# Mutating a nanobody against an Ada metal-binding domain

The target is a bacterial Ada DNA repair metal-binding domain-containing protein, possibly just one domain of it.

Target sequence: MIQHSEIERLALYSKLKNAEILFAGNQKLRIYGRLNCTSGKRMLKKNRVFFRNEAEALALQYRPCGHCMKSAYLKWKNATT

Starting nanobody: QVQLVESGGGSVQAGGSLRLSCAASGSIFSRYIMAWFRQAPGKGREGVAVIISEGMYGDAVKGRFTISQDNAKNTLYLQMNSLKPEDTAMYYCAALNYLKFLGGTSLPGAADYWGQGTQVTVSS

Predicted starting complex, target first:
Amino acid sequence: MIQHSEIERLALYSKLKNAEILFAGNQKLRIYGRLNCTSGKRMLKKNRVFFRNEAEALALQYRPCGHCMKSAYLKWKNATT
Amino acid sequence: QVQLVESGGGSVQAGGSLRLSCAASGSIFSRYIMAWFRQAPGKGREGVAVIISEGMYGDAVKGRFTISQDNAKNTLYLQMNSLKPEDTAMYYCAALNYLKFLGGTSLPGAADYWGQGTQVTVSS
């Protein structure tokens, strides 16, 4: 997991171009989503984190975003409610 | 009632491809993590691929196999490319309990439902 506030801008750009980061998350809410999620665009930089893949986010107990990952979110919701 | 029915198994030469399908009944895809397992003769069942939103793969098949699902058709797929004799096994569709999967239970131990299996045989 990489914190947005702690990574150099050029290093982040390189990782995005090379597909070394595939997901973003909110570390306060513990929600992960796709990099292009519009709900993630309103997130404060201090709360934004990046994941290499979905397995990393799930291992850190982040839940899927209900907007950009609706199918995965429903599985989570049905299991926890 | 939950039923998982695999199809698409068969015999193929090394380097060939097969596509497995798993038809599910009920609301399985909205409630469970779908997965493929395999069992070679004399061995235990091993996890091949798991999908929540993207595929997660065992090391032996990464880069060669692709798991996908079609929620409208209630069907799970496994595209198997560059097949090797070591891939010869009975292949099973499984529905994993979400909380057991996250809780670190063994991967087979997370499965609440299993299909009957479909045989894949890869000749050299």

The site is mostly helical, including target E54, A55, L58, A72, K75, W76, N78, A79 and T80. Strand residues such as F23 and loop residues such as R34 and P64 complete it. Numbering runs sequentially along each chain, with no antibody scheme.

All structures and binding changes here are computed, not measured. Each candidate is made from, and compared with, the best design so far, called the reference.

## Y98L/L102Y

What happens when two CDR3 residues trade side chains? Y98L/L102Y is predicted to bind worse. In the reference, binder Y98 rests against target K75, W76 and A79, and binder L102 against target L58. The candidate has no reliable pose, and the loss cannot be assigned to either mutation.

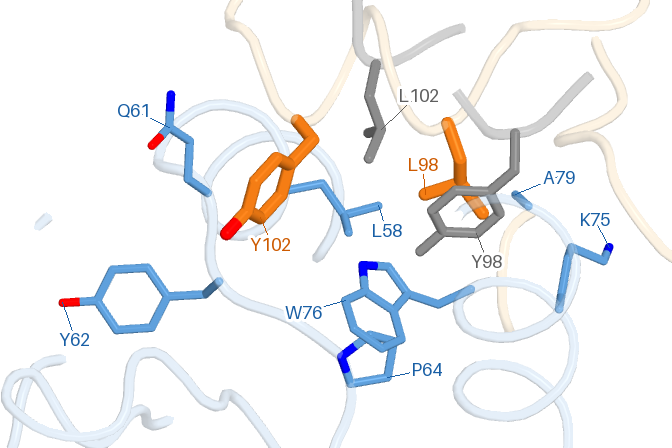
Y98L/L102Y near target L58, K75, W76 and A79, with old side chains gray, new ones orange and target residues blue. In every panel, a dashed line is a polar contact in that particular model; the text goes by what most predictions agree on, which may be fewer bonds.

## F29I/E54D

How do smaller side chains fare in CDR1 and CDR2? With F29I/E54D, predicted binding is essentially unchanged. Binder position 29 only grazes target K75 either way. Binder E54 lies against target F23 and hydrogen-bonds with target E54, despite their like charges.

The shorter D54 keeps a backbone hydrogen bond and forms a salt bridge with target R34, but gives up the packing. Binder S53 switches a hydrogen bond from target E54 to R34, while binder R31 and I51 gain backbone bonds. Gains and losses may cancel.

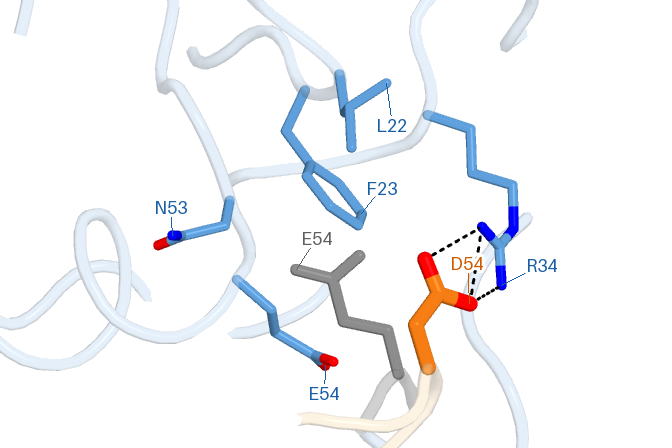
E54D beside target F23, R34 and E54.

## M56R

Does a positive charge at this CDR2 position matter? M56R is predicted to be tolerated, without gain. Methionine brushes target A55 and L58, whereas arginine settles against A55, a change that seems to count for little.

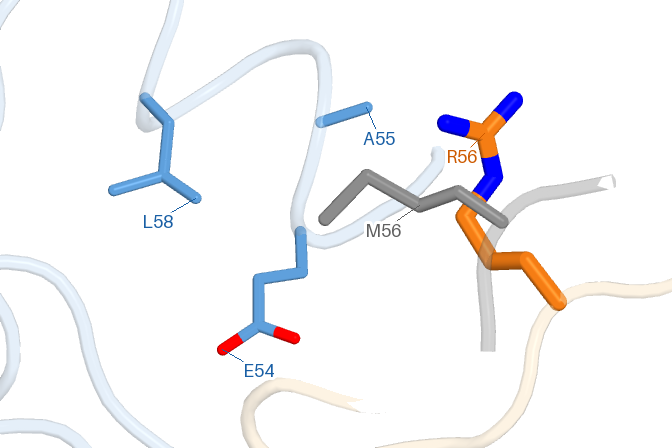
M56R near target A55 and L58.

## E54W/Y98L

What about enlarging one contact residue and shrinking another? Predicted affinity decreases sharply with E54W/Y98L. The pair removes the CDR2 carboxylate beside target F23 and E54 and the CDR3 ring beside target K75 and W76. No dependable pose emerges, and either mutation could be responsible.

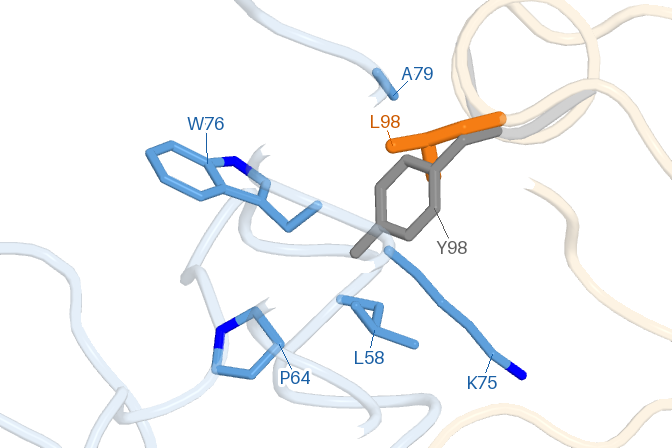
Y98L, laid onto the reference pose, near target K75, W76 and A79.

## L99F

What does another aromatic ring do in CDR3? L99F leaves predicted binding about the same. Leucine only skims target A79 and T80, while phenylalanine presses against both and reaches W76. More contact does not automatically make a better design.

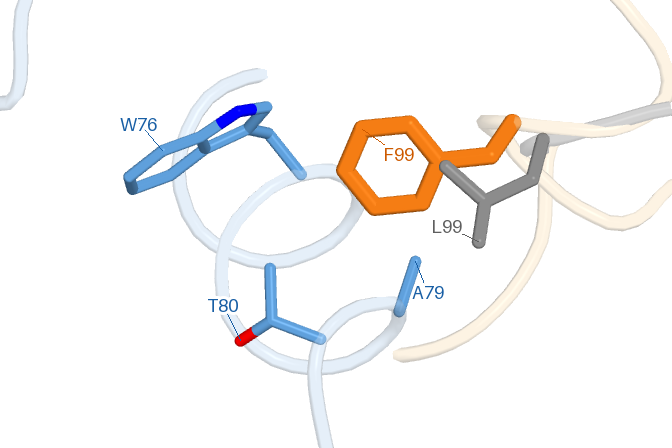
L99F beside target W76, A79 and T80.

## S30K/E54D

How does aspartate fare alongside a CDR1 lysine? S30K/E54D is predicted to be tolerated but no better. Binder position 30 loses its backbone hydrogen bond to target N78, and the lysine makes only glancing contact with K75 and N78. Binder D54 again trades packing on target F23 for a salt bridge with R34.

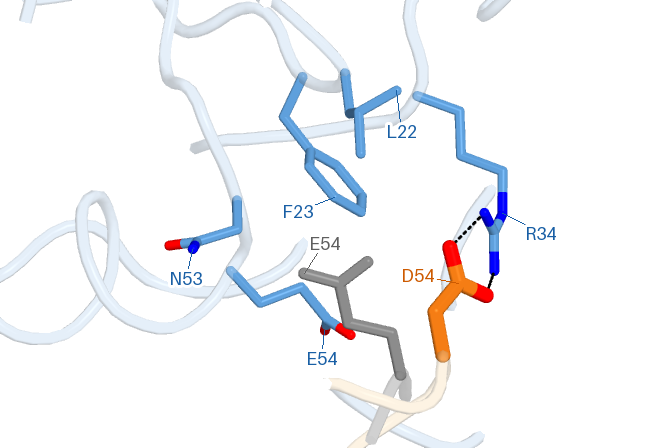
E54D with target F23, R34 and E54.

## S53R/Y98F

What follows from replacing two hydroxyl-bearing residues? S53R/Y98F is predicted to bind much worse. Binder S53 had hydrogen-bonded to target E54, and binder Y98 had leaned on K75, W76 and A79. The candidate cannot be placed with confidence. Arginine may be too bulky, but the tyrosine hydroxyl could also matter.

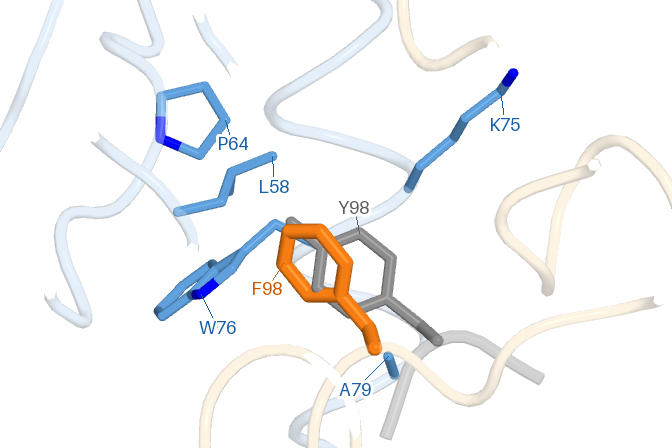
Y98F near target K75, W76 and A79.

## S30G/I51R

How does a CDR1 glycine combine with a CDR2 arginine? S30G/I51R is predicted to be severely damaging. Binder S30 had a backbone hydrogen bond to target N78, and binder I51 lightly touched K75. With no trustworthy pose, added loop flexibility and a positive charge near target K75 are both only guesses.

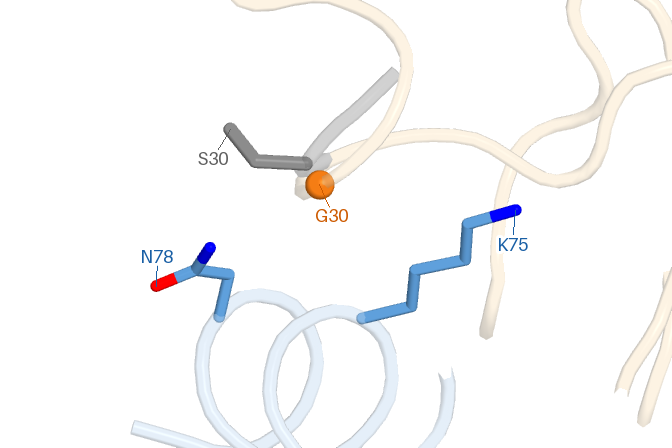
S30G, overlaid on the reference pose, near target K75 and N78.

## E54W

What does tryptophan do here by itself? With E54W, predicted binding is greatly reduced. The glutamate's contacts with target F23 and E54 give way to an uncertain pose. Since aspartate is accepted in two pairings, this CDR2 position probably suits a modest polar side chain better than a large ring.

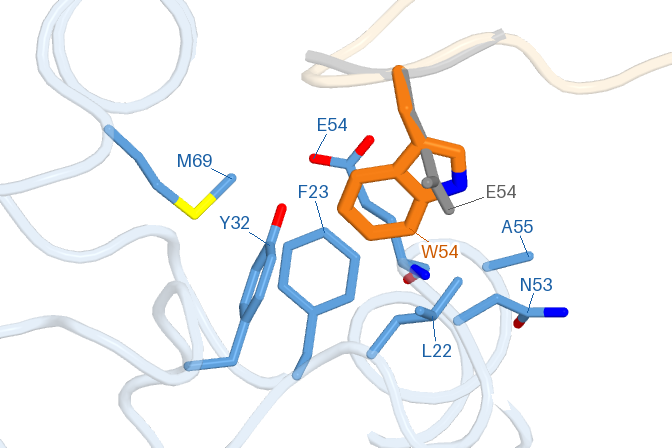
E54W, laid onto the reference pose, among target F23, Y32, E54 and M69.

## R31D

Does reversing a CDR1 charge make a difference? Predicted affinity decreases with R31D. Binder R31 has only marginal contact with target N78, yet the aspartate version finds no convincing pose. The contacts do not explain this result.

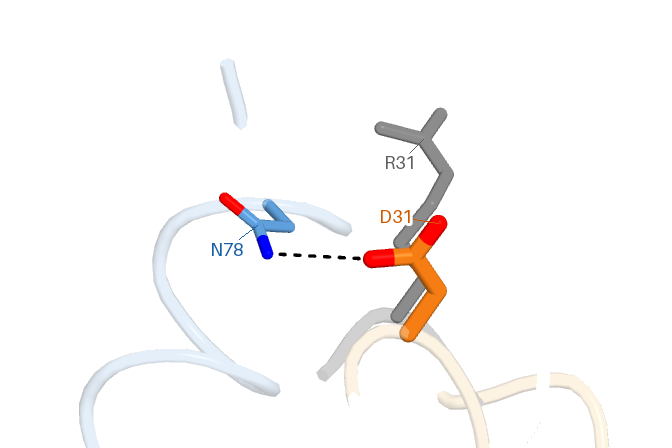
R31D beside target N78.

## Y98A

What if this CDR3 side chain is cut back to a methyl group? Y98A is predicted to bind far worse, and its pose is unresolved. Alanine cannot span target K75, W76 and A79 as tyrosine does, which suggests that the ring is an anchor.

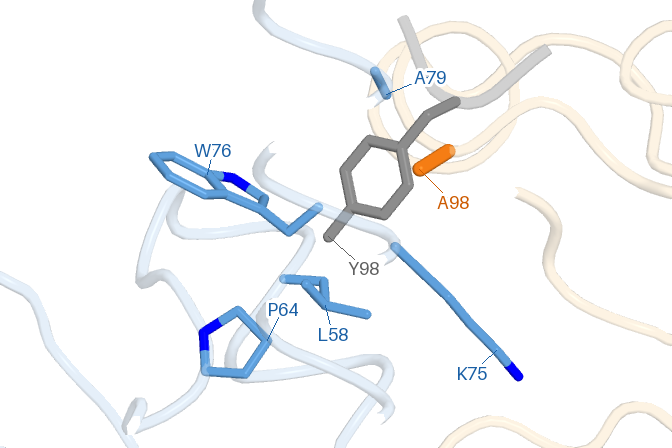
Y98A near target K75, W76 and A79.

## S53K

Can a lysine make use of the acidic target E54? S53K is predicted to be damaging. Serine's hydrogen bonds to that glutamate are replaced by no well-defined arrangement. Together with the S53R pair, this suggests that long basic side chains fit poorly here, despite the favorable charge.

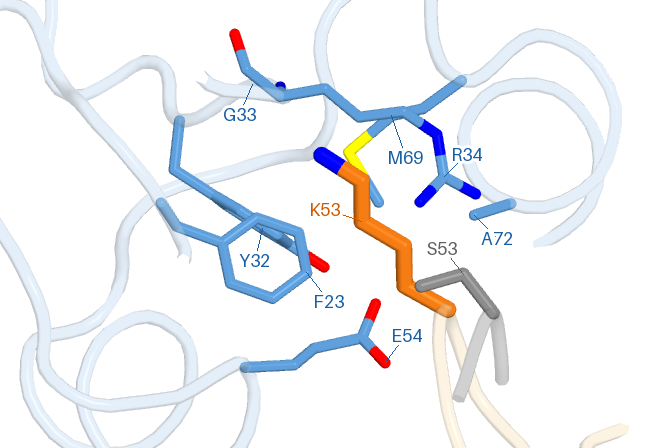
S53K, overlaid on the reference pose, near target F23, R34 and E54.

## Y98R

How does arginine compare with tyrosine in CDR3? Predicted binding is reduced with Y98R, and the pose becomes unreliable. Arginine is large, but it probably lacks the ring's fit against target W76 and brings a positive charge close to K75.

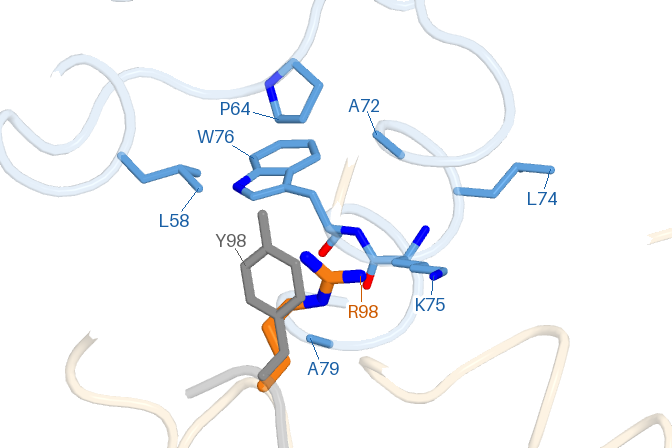
Y98R near target K75, W76 and A79.

## L102V

What does a shorter hydrophobic side chain do at position 102? Predicted affinity increases with L102V, which becomes the reference. Valine keeps leucine's contact with target L58, and binder M56 gains one with target N53. The compact side chain may let the loops sit more comfortably.

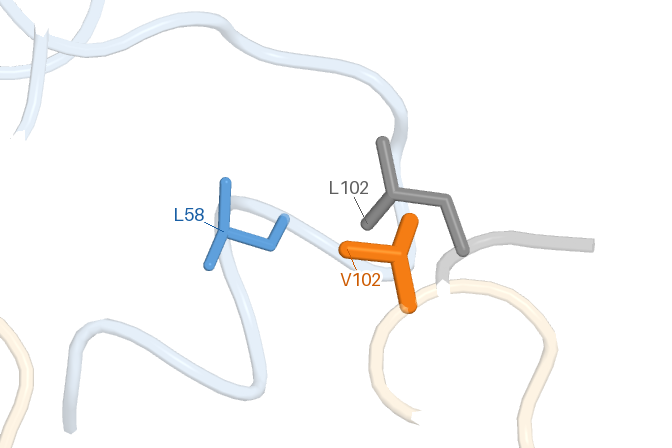
L102V beside target L58.

## F101A

What happens when the neighboring CDR3 ring is removed? F101A is predicted to be advantageous and joins L102V in the reference. Phenylalanine rested on target A55, while alanine makes no lasting contact.

In CDR1, binder R31 gains packing and a backbone hydrogen bond with target N78, and binder I33 meets K75. Binder E54 loses a salt bridge it had with target R34, binder M56 leaves N53, and binder Y98 leaves A79. Removing the ring may allow CDR1 a closer approach.

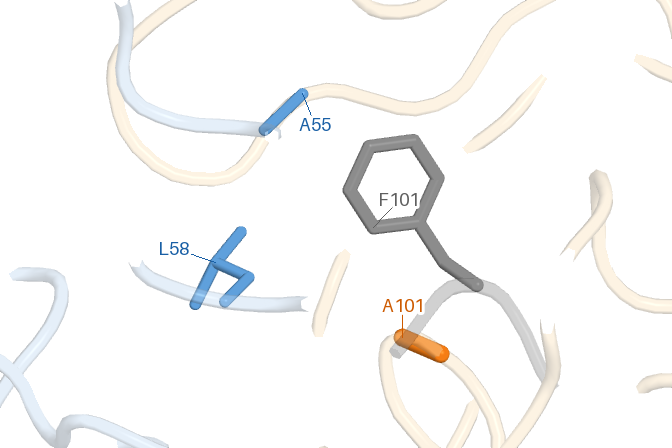
F101A near target A55 and L58.

## L99R

How does a charged residue fare at position 99? L99R is predicted to bind much worse. Binder L99 lay against target A79 and T80, whereas arginine contacts W76 and A79 and hydrogen-bonds to their backbone.

The pose shifts, bringing binder Y98 to target L58 and A72 and binder M56 to N53. Binder R31 loses its hold on target N78, and binder Y32 its backbone bond to K75. The new bonds apparently do not repay the loss in CDR1.

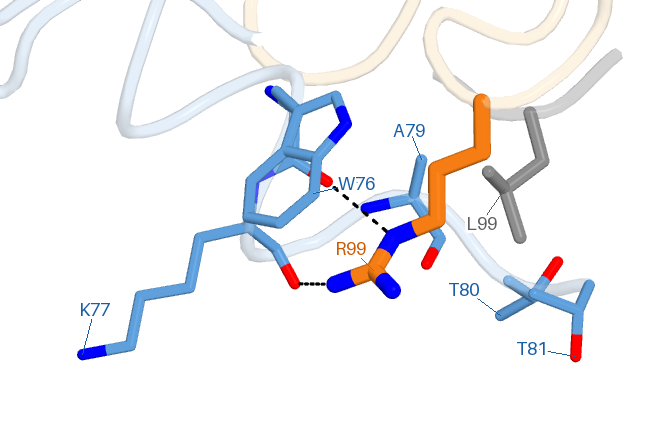
L99R beside target W76, A79 and T80.

## S30N/M56R

What does M56R do on this reference, paired with a CDR1 asparagine? Predicted binding is improved with S30N/M56R, and both mutations are carried forward. Binder position 30 just grazes target K75 before and after. Binder M56 had packed against target A55 and L58, but R56 has no stable contact. These contacts leave the gain unexplained.

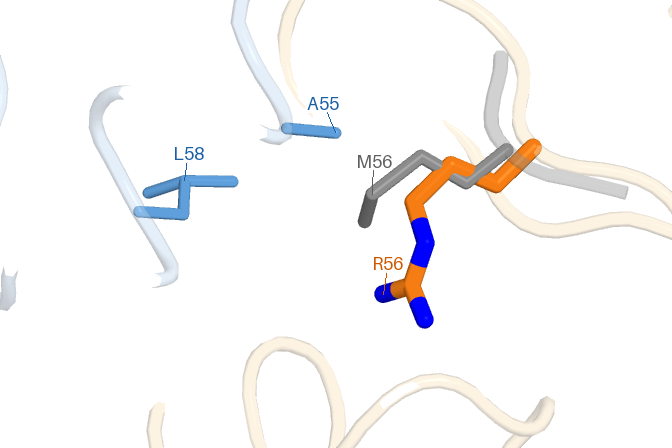
M56R near target A55 and L58.

## N30S

What if serine returns to position 30? With N30S, predicted binding is about unchanged, so the reference keeps N30. Asparagine brushes target K75, and serine brushes L74 and K75. This points to M56R as the likelier source of the preceding gain, although it was neutral in the starting design.

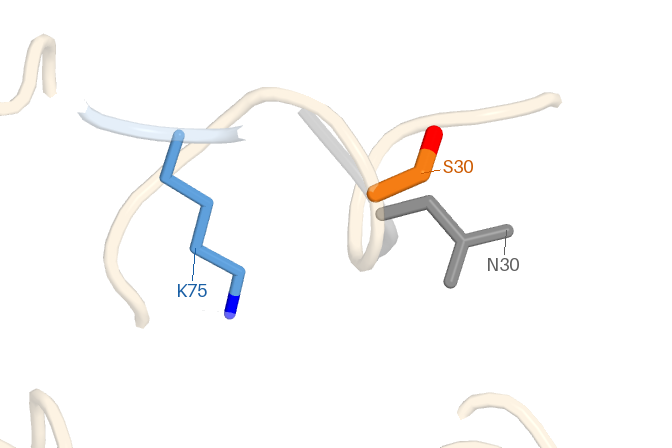
N30S near target K75.

## The resulting design

The best design carries S30N/M56R/F101A/L102V. It is predicted to bind far better than the start, with moderate confidence in the modelled interface.

Final nanobody: QVQLVESGGGSVQAGGSLRLSCAASGSIFNRYIMAWFRQAPGKGREGVAVIISEGRYGDAVKGRFTISQDNAKNTLYLQMNSLKPEDTAMYYCAALNYLKAVGGTSLPGAADYWGQGTQVTVSS

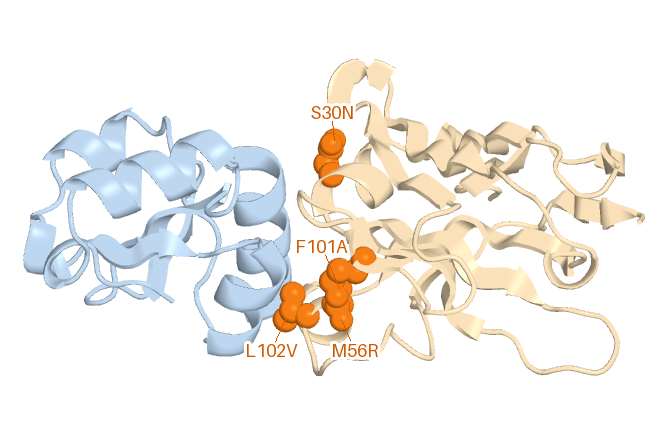
The final complex, with the target pale blue, the binder pale orange and the mutated side chains as orange spheres.

## What this target wants from a binder

The predictions favor tyrosine at binder position 98, which in the final design sits against target P64, K75 and W76. In CDR2, they favor a small hydrogen-bonding serine at 53 and an acidic residue at 54, near target F23 and E54. CDR1 holds target K75 and N78, largely through backbone hydrogen bonds, with arginine preferred to aspartate at 31.

Elsewhere in CDR3, the predictions favor valine at 102 against target L58, alanine at 101, and leucine or phenylalanine at 99. Arginine at 56 seems helpful once 101 and 102 are trimmed, while 30 accepts serine or asparagine.

They argue against lysine at binder position 53, tryptophan at 54, alanine or arginine at 98, and arginine at 99. Extra contacts are no guarantee of a predicted gain, especially when they come at the expense of CDR1's grip.